# Changing a minibinder against a Mediterranea massiliensis AMP-binding protein

The target was an AMP-binding protein from Mediterranea massiliensis, possibly a single domain of it.

Target sequence: MKKKNDADMLAVIARASNCHAMRPALVLDDRTYTYQELFGLAGSICETLRNLKEDIIGITAENCIETYASILAVLFSGKTYVMLHPDYPAERNCRIARQSGIGLLLYRHCPKFCVNGNRIQL

Starting minibinder: MSLEEEFLAFTSRFDRRRDARVAVYLPIYLIWSALFEDEEEALRILERLRRLLEENPDLYVTFSASSGYKVTIYSLSGRDVVFDLGDYVVVKR

Backbone model:
């Protein structure tokens, strides 16, 4: 299998979002979000992350645009993400958070589990 | 197939409306689609990863842009995890 140039990866994704700004990118709970909406939110989150020292970012897996935008924002900011899942037992999420070394949690709705480190409600 | 068509195809395949756990695969799909000329191979690898995570609840993944978009699989139980996904997925523990 032929491998493309790694250096172009984020540029390719950014060009796709610009070329298709008004096209459907995401459908959640009967609402359709465009590429502009998704990547605009990701850009705002990315600006916040660039100003922070934390490198390992937890993201609470909620079925909302903020979850998907957070994933993109973490990658665009050059960081690492780990998903935590509200449907898991709280102890399991805590074990994932401890083992992975999460220093910052991004969430939309207040989680029922505790994570050491900073938290940002989206 | 263009990148936008690949992204739309991804968004329709995993029914993200009902399972936010699938959200972890979106950036992997996008990056692997950008890395490979063959979308079918990227989708096969992604589907193998999805099945692995569904079948093994003690596993979790990290995805790191700082390490060249490396996907790393970890075990909460500390067991060794070996997956032959080529050069693009790092298997840990």
């Amino acid at each position: 299998m032929k491998k493309k140039n790694d250096a172009d990866m984020l540029a390719v994704i950014a060009r796709a979002s610009n070329c298709h700004a008004m096209r459907p990118a995401l459908v959640l709970d009967d609402r359709t979000y465009t590429y502009q909406e998704l990547f605009g939110l990701a850009g705002s989150i990315c600006e916040t992350l660039r100003n922070l020292k934390e490198d390992i970012i937890g993201i609470t897996a909620e079925n909302c645009i903020e979850t998907y935008a957070s994933i993109l924002a973490v990658l665009f900011s050059g960081k690492t993400y780990v998903m935590l899942h509200p449907d898991y037992p709280a102890e399991r999420n805590c074990r994932i958070a401890r083992q992975s070394g999460i220093g910052l949690l991004l969430y939309r709705h207040c989680p029922k589990f505790c994570v050491n480190g900073n938290r940002i409600q989206l | 197939m263009s990148l936008e068509e690949e992204f739309l195809a991804f968004t329709s395949r995993f029914d993200r409306r009902r399972d936010a756990r699938v959200a972890v695969y979106l950036p992997i799909y996008l990056i692997w689609s950008a890395l490979f000329e063959d979308e079918e191979e990227a989708l096969r690898i992604l589907e193998r990863l999805r099945r692995l995570l569904e079948e093994n609840p003690d596993l979790y993944v990290t995805f790191s842009a700082s390490s060249g978009y490396k996907v790393t699989i970890y075990s909460l139980s500390g067991r060794d995890v070996v997956f032959d996904l080529g050069d693009y997925v790092v298997v840990k523990r």

However believable they seem, all structures and binding effects here were computed, not measured.

## Round 1

The change p.Val90Tyr replaced a residue in the binder's third strand that had no lasting contact with the target. It was predicted to stabilize the complex, and the variant became the working design. Tyr90 stayed off the target too, but binder Ile31 gained contact with target Leu75, and binder Phe36 with target Lys3. Any benefit was presumably indirect.

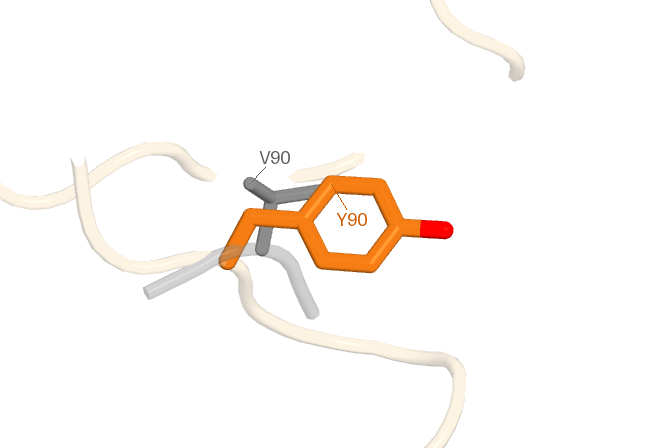
Binder change p.Val90Tyr, old side chain gray and new one orange; target residues, blue in these close-ups, are too distant to appear here. Here and below, any dashes link polar atoms that lie close in one sampled model; the text follows the consensus of the predictions, so the two can differ.

## Round 2

This round combined p.Thr11Ile and p.Ala23Gln. In the binder's first helix, Thr11 had grazed target Ala25 and Tyr35, while loop residue Ala23 had rested on target Tyr68.

The pair was predicted to stabilize the complex and was carried forward. The binder settled into a new position, with Ile11 making no consistent contact. Gln23 lay against target Ala61, Thr67, Tyr68 and Met83 and hydrogen-bonded to the Glu62 backbone. Its longer reach and polar tip may have helped, but neither change was tested alone.

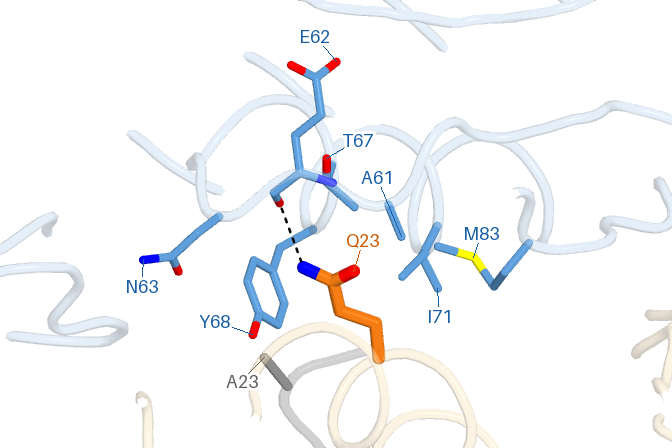
Binder change p.Ala23Gln with target Ala61, Glu62, Thr67, Tyr68 and Met83.

## Round 3

The change p.Val82Thr added a hydroxyl at a binder loop position that had stayed clear of the target. A large destabilization of the complex was predicted, so the valine remained. Thr82 made no contact either, yet the binder moved, and its Glu37 and Tyr74 let go of target Lys2 and Gln99, respectively. Valine may have supported the binder's own fold.

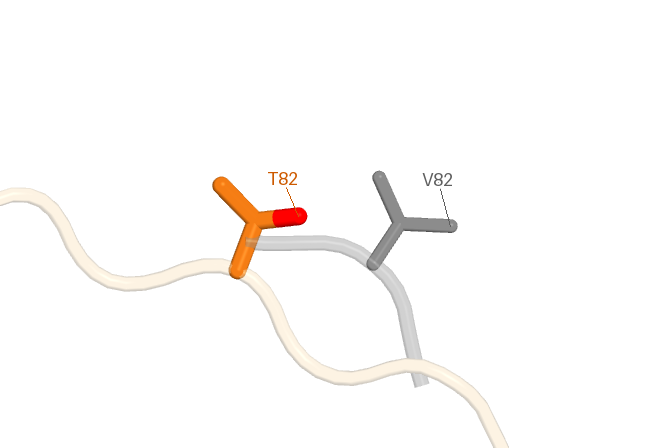
Binder change p.Val82Thr, with no target residue near enough to show.

## Round 4

Here p.Phe7Tyr, p.Arg16Pro and p.Asp19Leu came together. Phe7, in the binder's first helix, had brushed target Ala25, and neither loop residue, Arg16 or Asp19, had held a contact.

Together they were predicted to stabilize the complex, and all three entered the working design. In the rearranged interface, Tyr7 lay against target Val12, Ile13 and Ala16, and Pro16 against target Pro24, Ala25 and Leu26. Leu19 remained free, while binder Glu4 gained a salt bridge to target Arg15. The new nonpolar packing, perhaps with a loop stiffened by proline, could explain the gain, though no change could be credited separately.

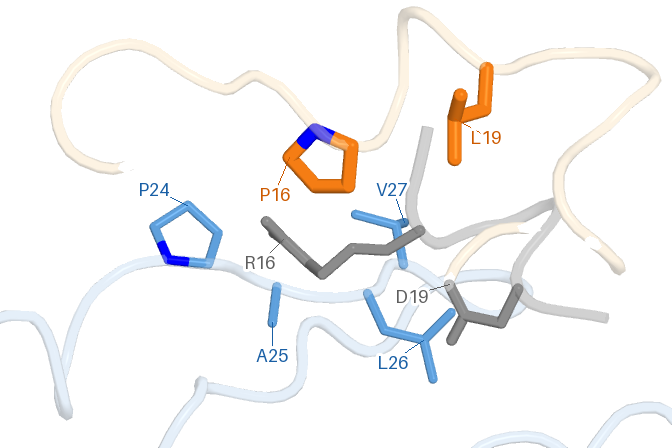
Binder changes p.Arg16Pro and p.Asp19Leu near target Pro24, Ala25, Leu26 and Val27, with the old binder laid onto the new pose.

## Round 5

The changes were p.Pro57Leu, p.Tyr69Asp and p.Tyr74Phe. The backbone of binder loop residue Pro57 had hydrogen-bonded to target Arg92. In the binder's second strand, Tyr69 had contacted target Asp6, Leu10 and Leu75, and Tyr74 had skimmed target Gln99.

This set was predicted to destabilize the complex greatly and was dropped. The variant could not be placed reliably on the target. Putting a negative charge beside target Asp6 and the leucines was a plausible cause, but the other changes may have contributed.

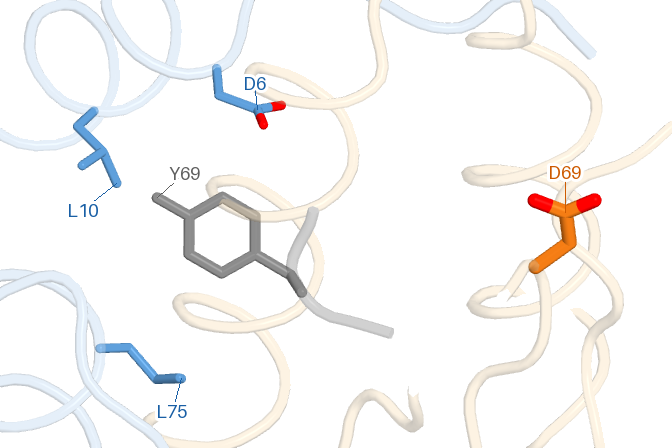
Binder change p.Tyr69Asp near target Asp6, Leu10 and Leu75, with the variant laid onto the earlier pose.

## Round 6

Next came p.Ile11Phe with p.Ile31Ala. Binder Ile11 by then contacted target His20 and Tyr35, with a backbone hydrogen bond to Arg23. Ile31, in the binder's second helix, sat against target Ile13 and Leu75.

The prediction was a strongly destabilized complex, and both isoleucines stayed. In an altered pose, Phe11 only grazed target Ile13 and Tyr35, and Ala31 scarcely reached target Met9. The ring may have been too bulky, the alanine too small, or both.

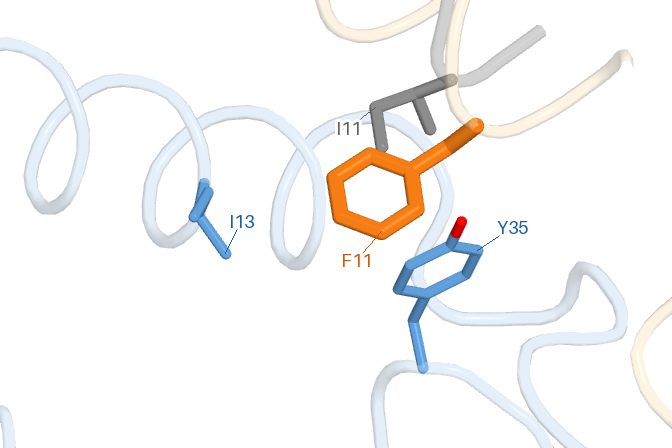
Binder change p.Ile11Phe near target Ile13 and Tyr35, with the old binder laid onto the new pose.

## Round 7

In the binder's first strand, p.Tyr60Gln replaced a ring that had lain against target Ile96, Gln99 and Ser100 and hydrogen-bonded to Gln99. It was predicted to destabilize the complex severely and was not kept. No dependable binding arrangement emerged. Glutamine can form hydrogen bonds too, so the loss of the broad aromatic surface probably mattered.

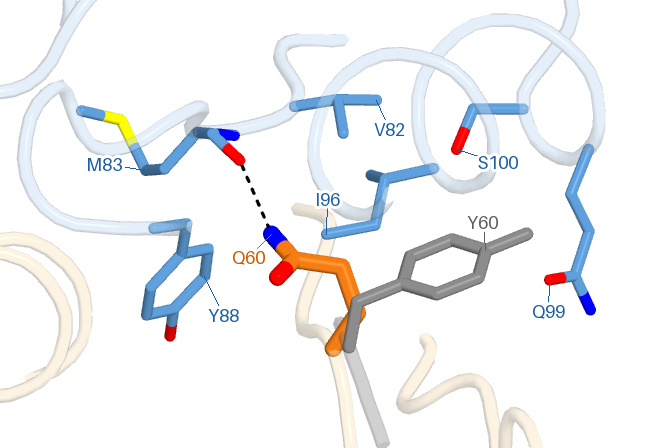
Binder change p.Tyr60Gln with target Val82, Met83, Tyr88, Ile96, Gln99 and Ser100.

## Round 8

The change p.Phe36Asp fell in the loop after the binder's second helix, where Phe36 had leaned on target Met1. The complex was predicted to be much less stable, leaving the working design as it was. Asp36 contacted target Lys4 instead, and as the binder moved, its Glu4 and Tyr7 lost target Val12. A nearby lysine apparently could not compensate for the missing hydrophobic contact.

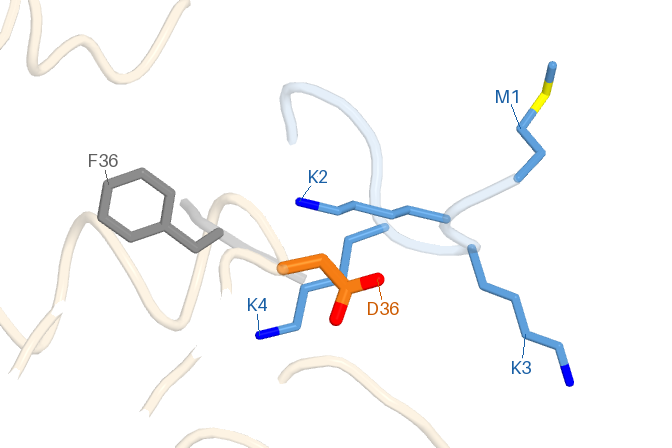
Binder change p.Phe36Asp with target Met1, Lys2, Lys3 and Lys4.

## Round 9

With p.Val22Lys, a charge went into a binder loop position that had no regular target partner. This was predicted to destabilize the complex sharply, and it was discarded. Lys22 found no partner either, while binder Leu26 lost target Tyr68 and binder Tyr69 lost target Asp6. The contacts did not reveal why the effect was so large.

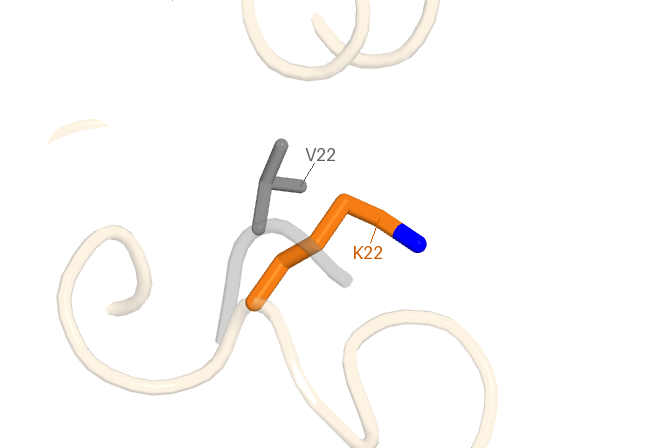
Binder change p.Val22Lys, with no target residue within drawing range.

## Round 10

Three binder loop changes were combined: p.Phe14Gln, p.Phe36Asp and p.Ser66Lys. Phe14 had lightly touched target Arg23, Pro24, Ala25 and Tyr35, Phe36 had contacted target Met1, and Ser66 had brushed target Gly78.

The combination was predicted to destabilize the complex heavily and was set aside. Gln14 and Asp36 held no contacts in the resulting pose. Lys66 formed a salt bridge to target Asp55, but binder Glu4 lost its bridge to target Arg15. Since p.Phe36Asp had been unfavorable alone, it might have accounted for the result.

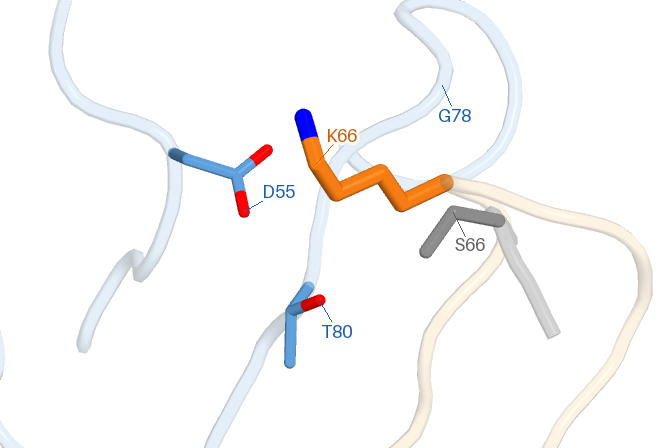
Binder change p.Ser66Lys with target Asp55, Gly78 and Thr80.

## Round 11

This round brought p.Phe63Trp, p.Tyr69Leu and p.Ser77Ala. Phe63, in the binder's first strand, had met target Tyr81 through packing and a backbone-to-backbone hydrogen bond. Binder Tyr69 had contacted target Asp6, Leu10 and Leu75, and loop residue Ser77 had been free.

A far less stable complex was predicted, so none was retained. Trp63 preserved the Tyr81 interactions and Ala77 stayed free. Leu69 kept Asp6 and Leu75, adding a backbone hydrogen bond to Asp6, but missed Leu10. Binder Gln23 also lost target Leu26 and Val27. These differences did not single out a cause.

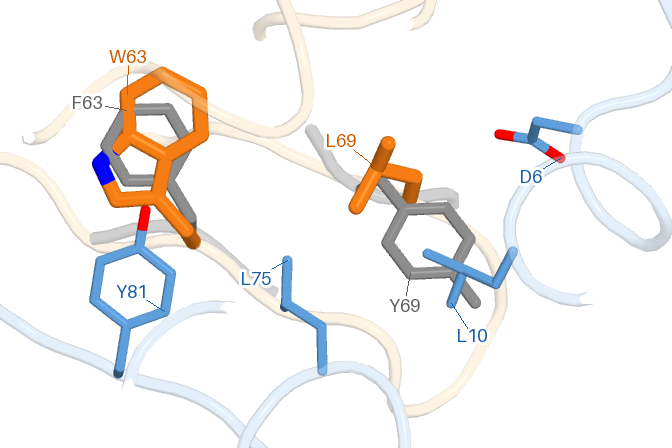
Binder changes p.Phe63Trp and p.Tyr69Leu with target Asp6, Leu10, Leu75 and Tyr81.

## Round 12

The change p.Glu4Asp shortened a side chain in the binder's first helix that had touched target Val12 and formed a salt bridge to Arg15. It was predicted to destabilize the complex substantially, and glutamate stayed. The binder repositioned, leaving Asp4 just grazing target Arg23 and Tyr35, and binder Tyr7 off target Val12, Ile13 and Ala16. With the charge unchanged, aspartate's shorter reach or weaker helix preference was the likely problem.

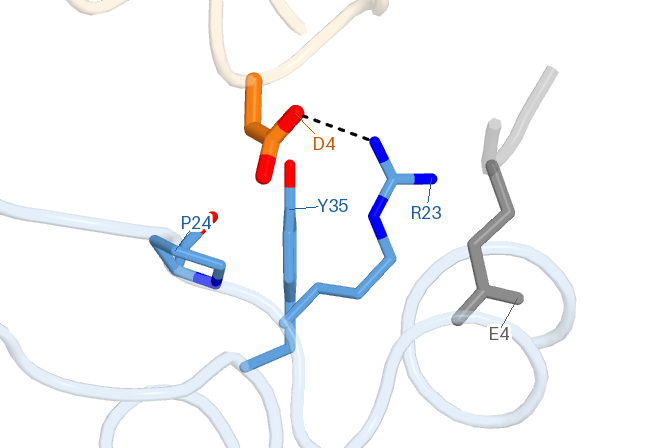
Binder change p.Glu4Asp near target Arg23, Pro24 and Tyr35, with the old binder laid onto the new pose.

## Round 13

In the binder's second helix, p.Leu35Gln replaced a residue that had rested against target Met9. Prediction pointed to a major destabilization of the complex, and the change was rejected. The variant had no trustworthy placement on the target. A polar amide was probably a poor substitute for leucine beside methionine.

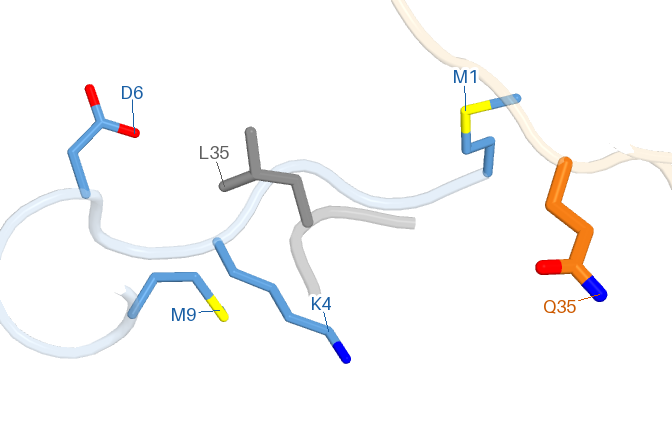
Binder change p.Leu35Gln near target Met1, Lys4, Asp6 and Met9, with the variant laid onto the earlier pose.

## Round 14

The change p.Tyr88Glu affected a binder loop residue with no persistent target contact. It was predicted to destabilize the complex markedly and went no further. Glu88 made only glancing contact with target Lys3, while binder Ile11 lost target Arg23 and Tyr35, and binder Leu8 traded target Cys19 for His20. The tyrosine may have served the binder's internal packing.

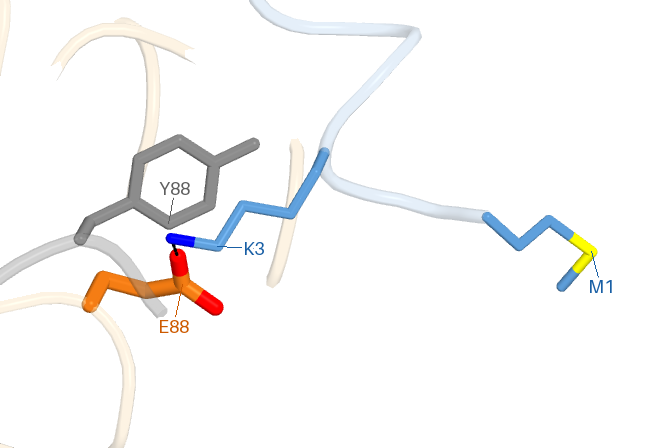
Binder change p.Tyr88Glu with target Met1 and Lys3.

## Round 15

Here p.Pro27Leu accompanied p.Ser66Lys. Pro27, in the binder's second helix, had nestled against target Tyr68, Ile71 and Leu72, and binder Ser66 had skimmed target Gly78.

The two were predicted to destabilize the complex considerably, so the working design stood. The binder moved, and Leu27 kept Ile71 and Leu72 but lost Tyr68. Lys66 again bridged to target Asp55. Proline's compact ring may have fitted better, although the lysine, never tested alone, could also have been costly.

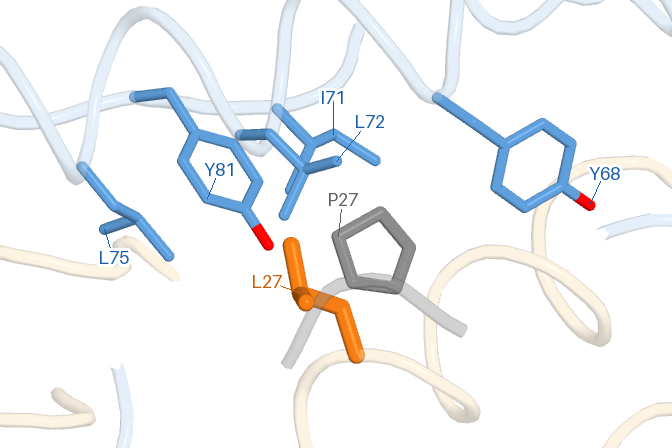
Binder change p.Pro27Leu with target Tyr68, Ile71, Leu72, Leu75 and Tyr81.

## Round 16

This round paired p.Ile31Val with p.Phe36Asp. Binder Ile31 had contacted target Ile13 and Leu75, and binder Phe36 target Met1.

The complex was predicted to lose much of its stability, and neither change was adopted. The binder sat differently, with both new residues off the target, and its Ile11 and Ser12 lost their backbone hydrogen bonds to target Arg23. Valine may have been too short, but p.Phe36Asp was already a predicted liability.

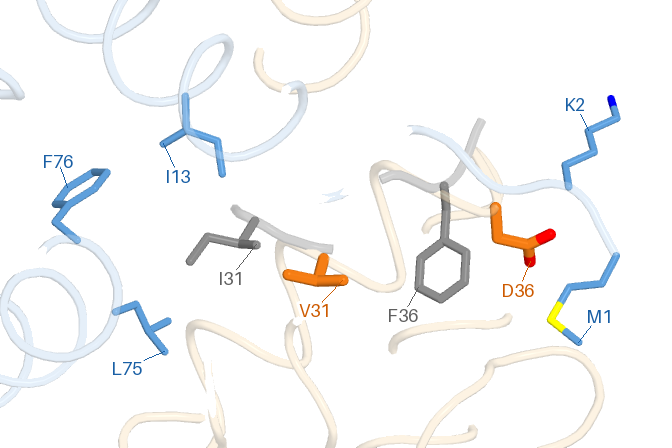
Binder changes p.Ile31Val and p.Phe36Asp with target Met1, Lys2, Ile13, Leu75 and Phe76.

## Round 17

The changes were p.Leu26Phe and p.Ala65Gly. Leu26 of the binder's second helix had contacted the target's own Leu26 and Tyr68. Binder loop residue Ala65 had touched target Leu75 and Gly78 and made a backbone-to-backbone hydrogen bond with Lys79.

They were predicted to destabilize the complex strongly and were left behind. Phe26 merely brushed target Ala25 and Leu38, while Gly65 kept the hydrogen bond but lost the packing. Either a poorly fitting ring or the missing methyl group could have been responsible.

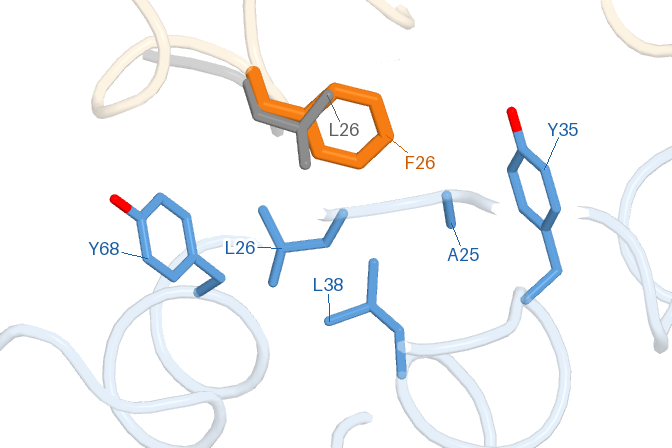
Binder change p.Leu26Phe with target Ala25, Leu26, Tyr35, Leu38 and Tyr68.

## Round 18

The change p.Leu35Tyr put an aromatic ring where binder Leu35 had met target Met9. A steep drop in the complex's stability was predicted, and leucine remained. As with glutamine, no reliable pose was found. Both results suggested that this site preferred a moderately sized, wholly nonpolar side chain.

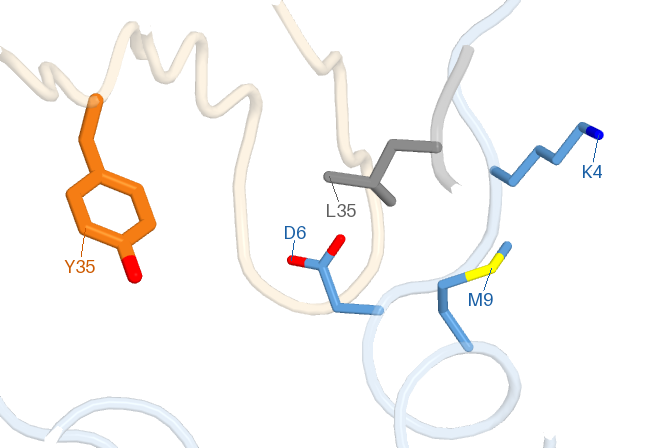
Binder change p.Leu35Tyr near target Lys4, Asp6 and Met9, with the variant laid onto the earlier pose.

## The resulting design

The best design was the one from round 4, carrying p.Phe7Tyr, p.Thr11Ile, p.Arg16Pro, p.Asp19Leu, p.Ala23Gln and p.Val90Tyr. Its interface was modelled with confidence, and its complex was predicted to be far more stable than the starting one.

Final sequence: MSLEEEYLAFISRFDPRRLARVQVYLPIYLIWSALFEDEEEALRILERLRRLLEENPDLYVTFSASSGYKVTIYSLSGRDVVFDLGDYVYVKR

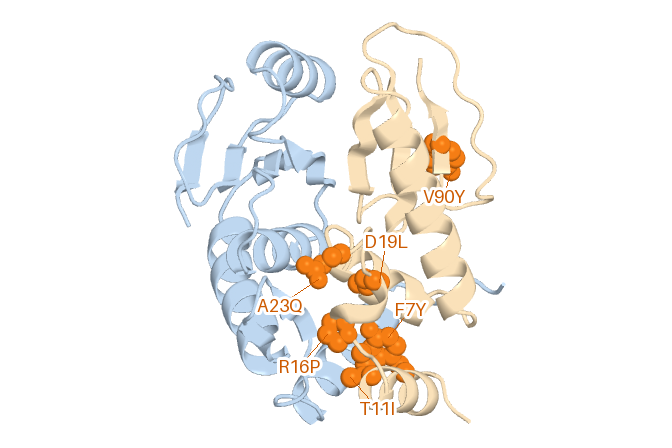
The final complex, with the target pale blue, the binder pale orange and side chains differing from the start as orange spheres.

## What the predictions favored

The predictions favored broad, closely fitted nonpolar contact. Binder Tyr7 covered target Val12, Ile13 and Ala16, Ile11 met His20 and Tyr35, and Pro16 met the stretch from Pro24 to Leu26. In the binder's second helix, Leu26 and Pro27 lay against target Tyr68, and Ile31 against Ile13 and Leu75. Binder Tyr69 covered target Leu10 and Leu75. These positions were changed only in combinations, so their individual requirements remained uncertain.

Single changes gave firmer guidance. They favored glutamate's length at binder position 4 for target Arg15, leucine at 35 for Met9, a hydrophobic residue at 36 for Met1, and tyrosine at 60 for Ile96 and Gln99. The favored design also kept backbone hydrogen bonds from binder Phe63 and Ala65 to target Tyr81 and Lys79, and a hydrogen bond from binder Gln23 to the backbone of target Val27.

The predictions argued against trading nonpolar contacts for polar or charged groups, or assuming that a bigger ring or a new salt bridge would help. They also discouraged treating positions without target contacts as free to vary, since more polar replacements for binder Val22, Val82 and Tyr88 were each predicted to destabilize the complex greatly.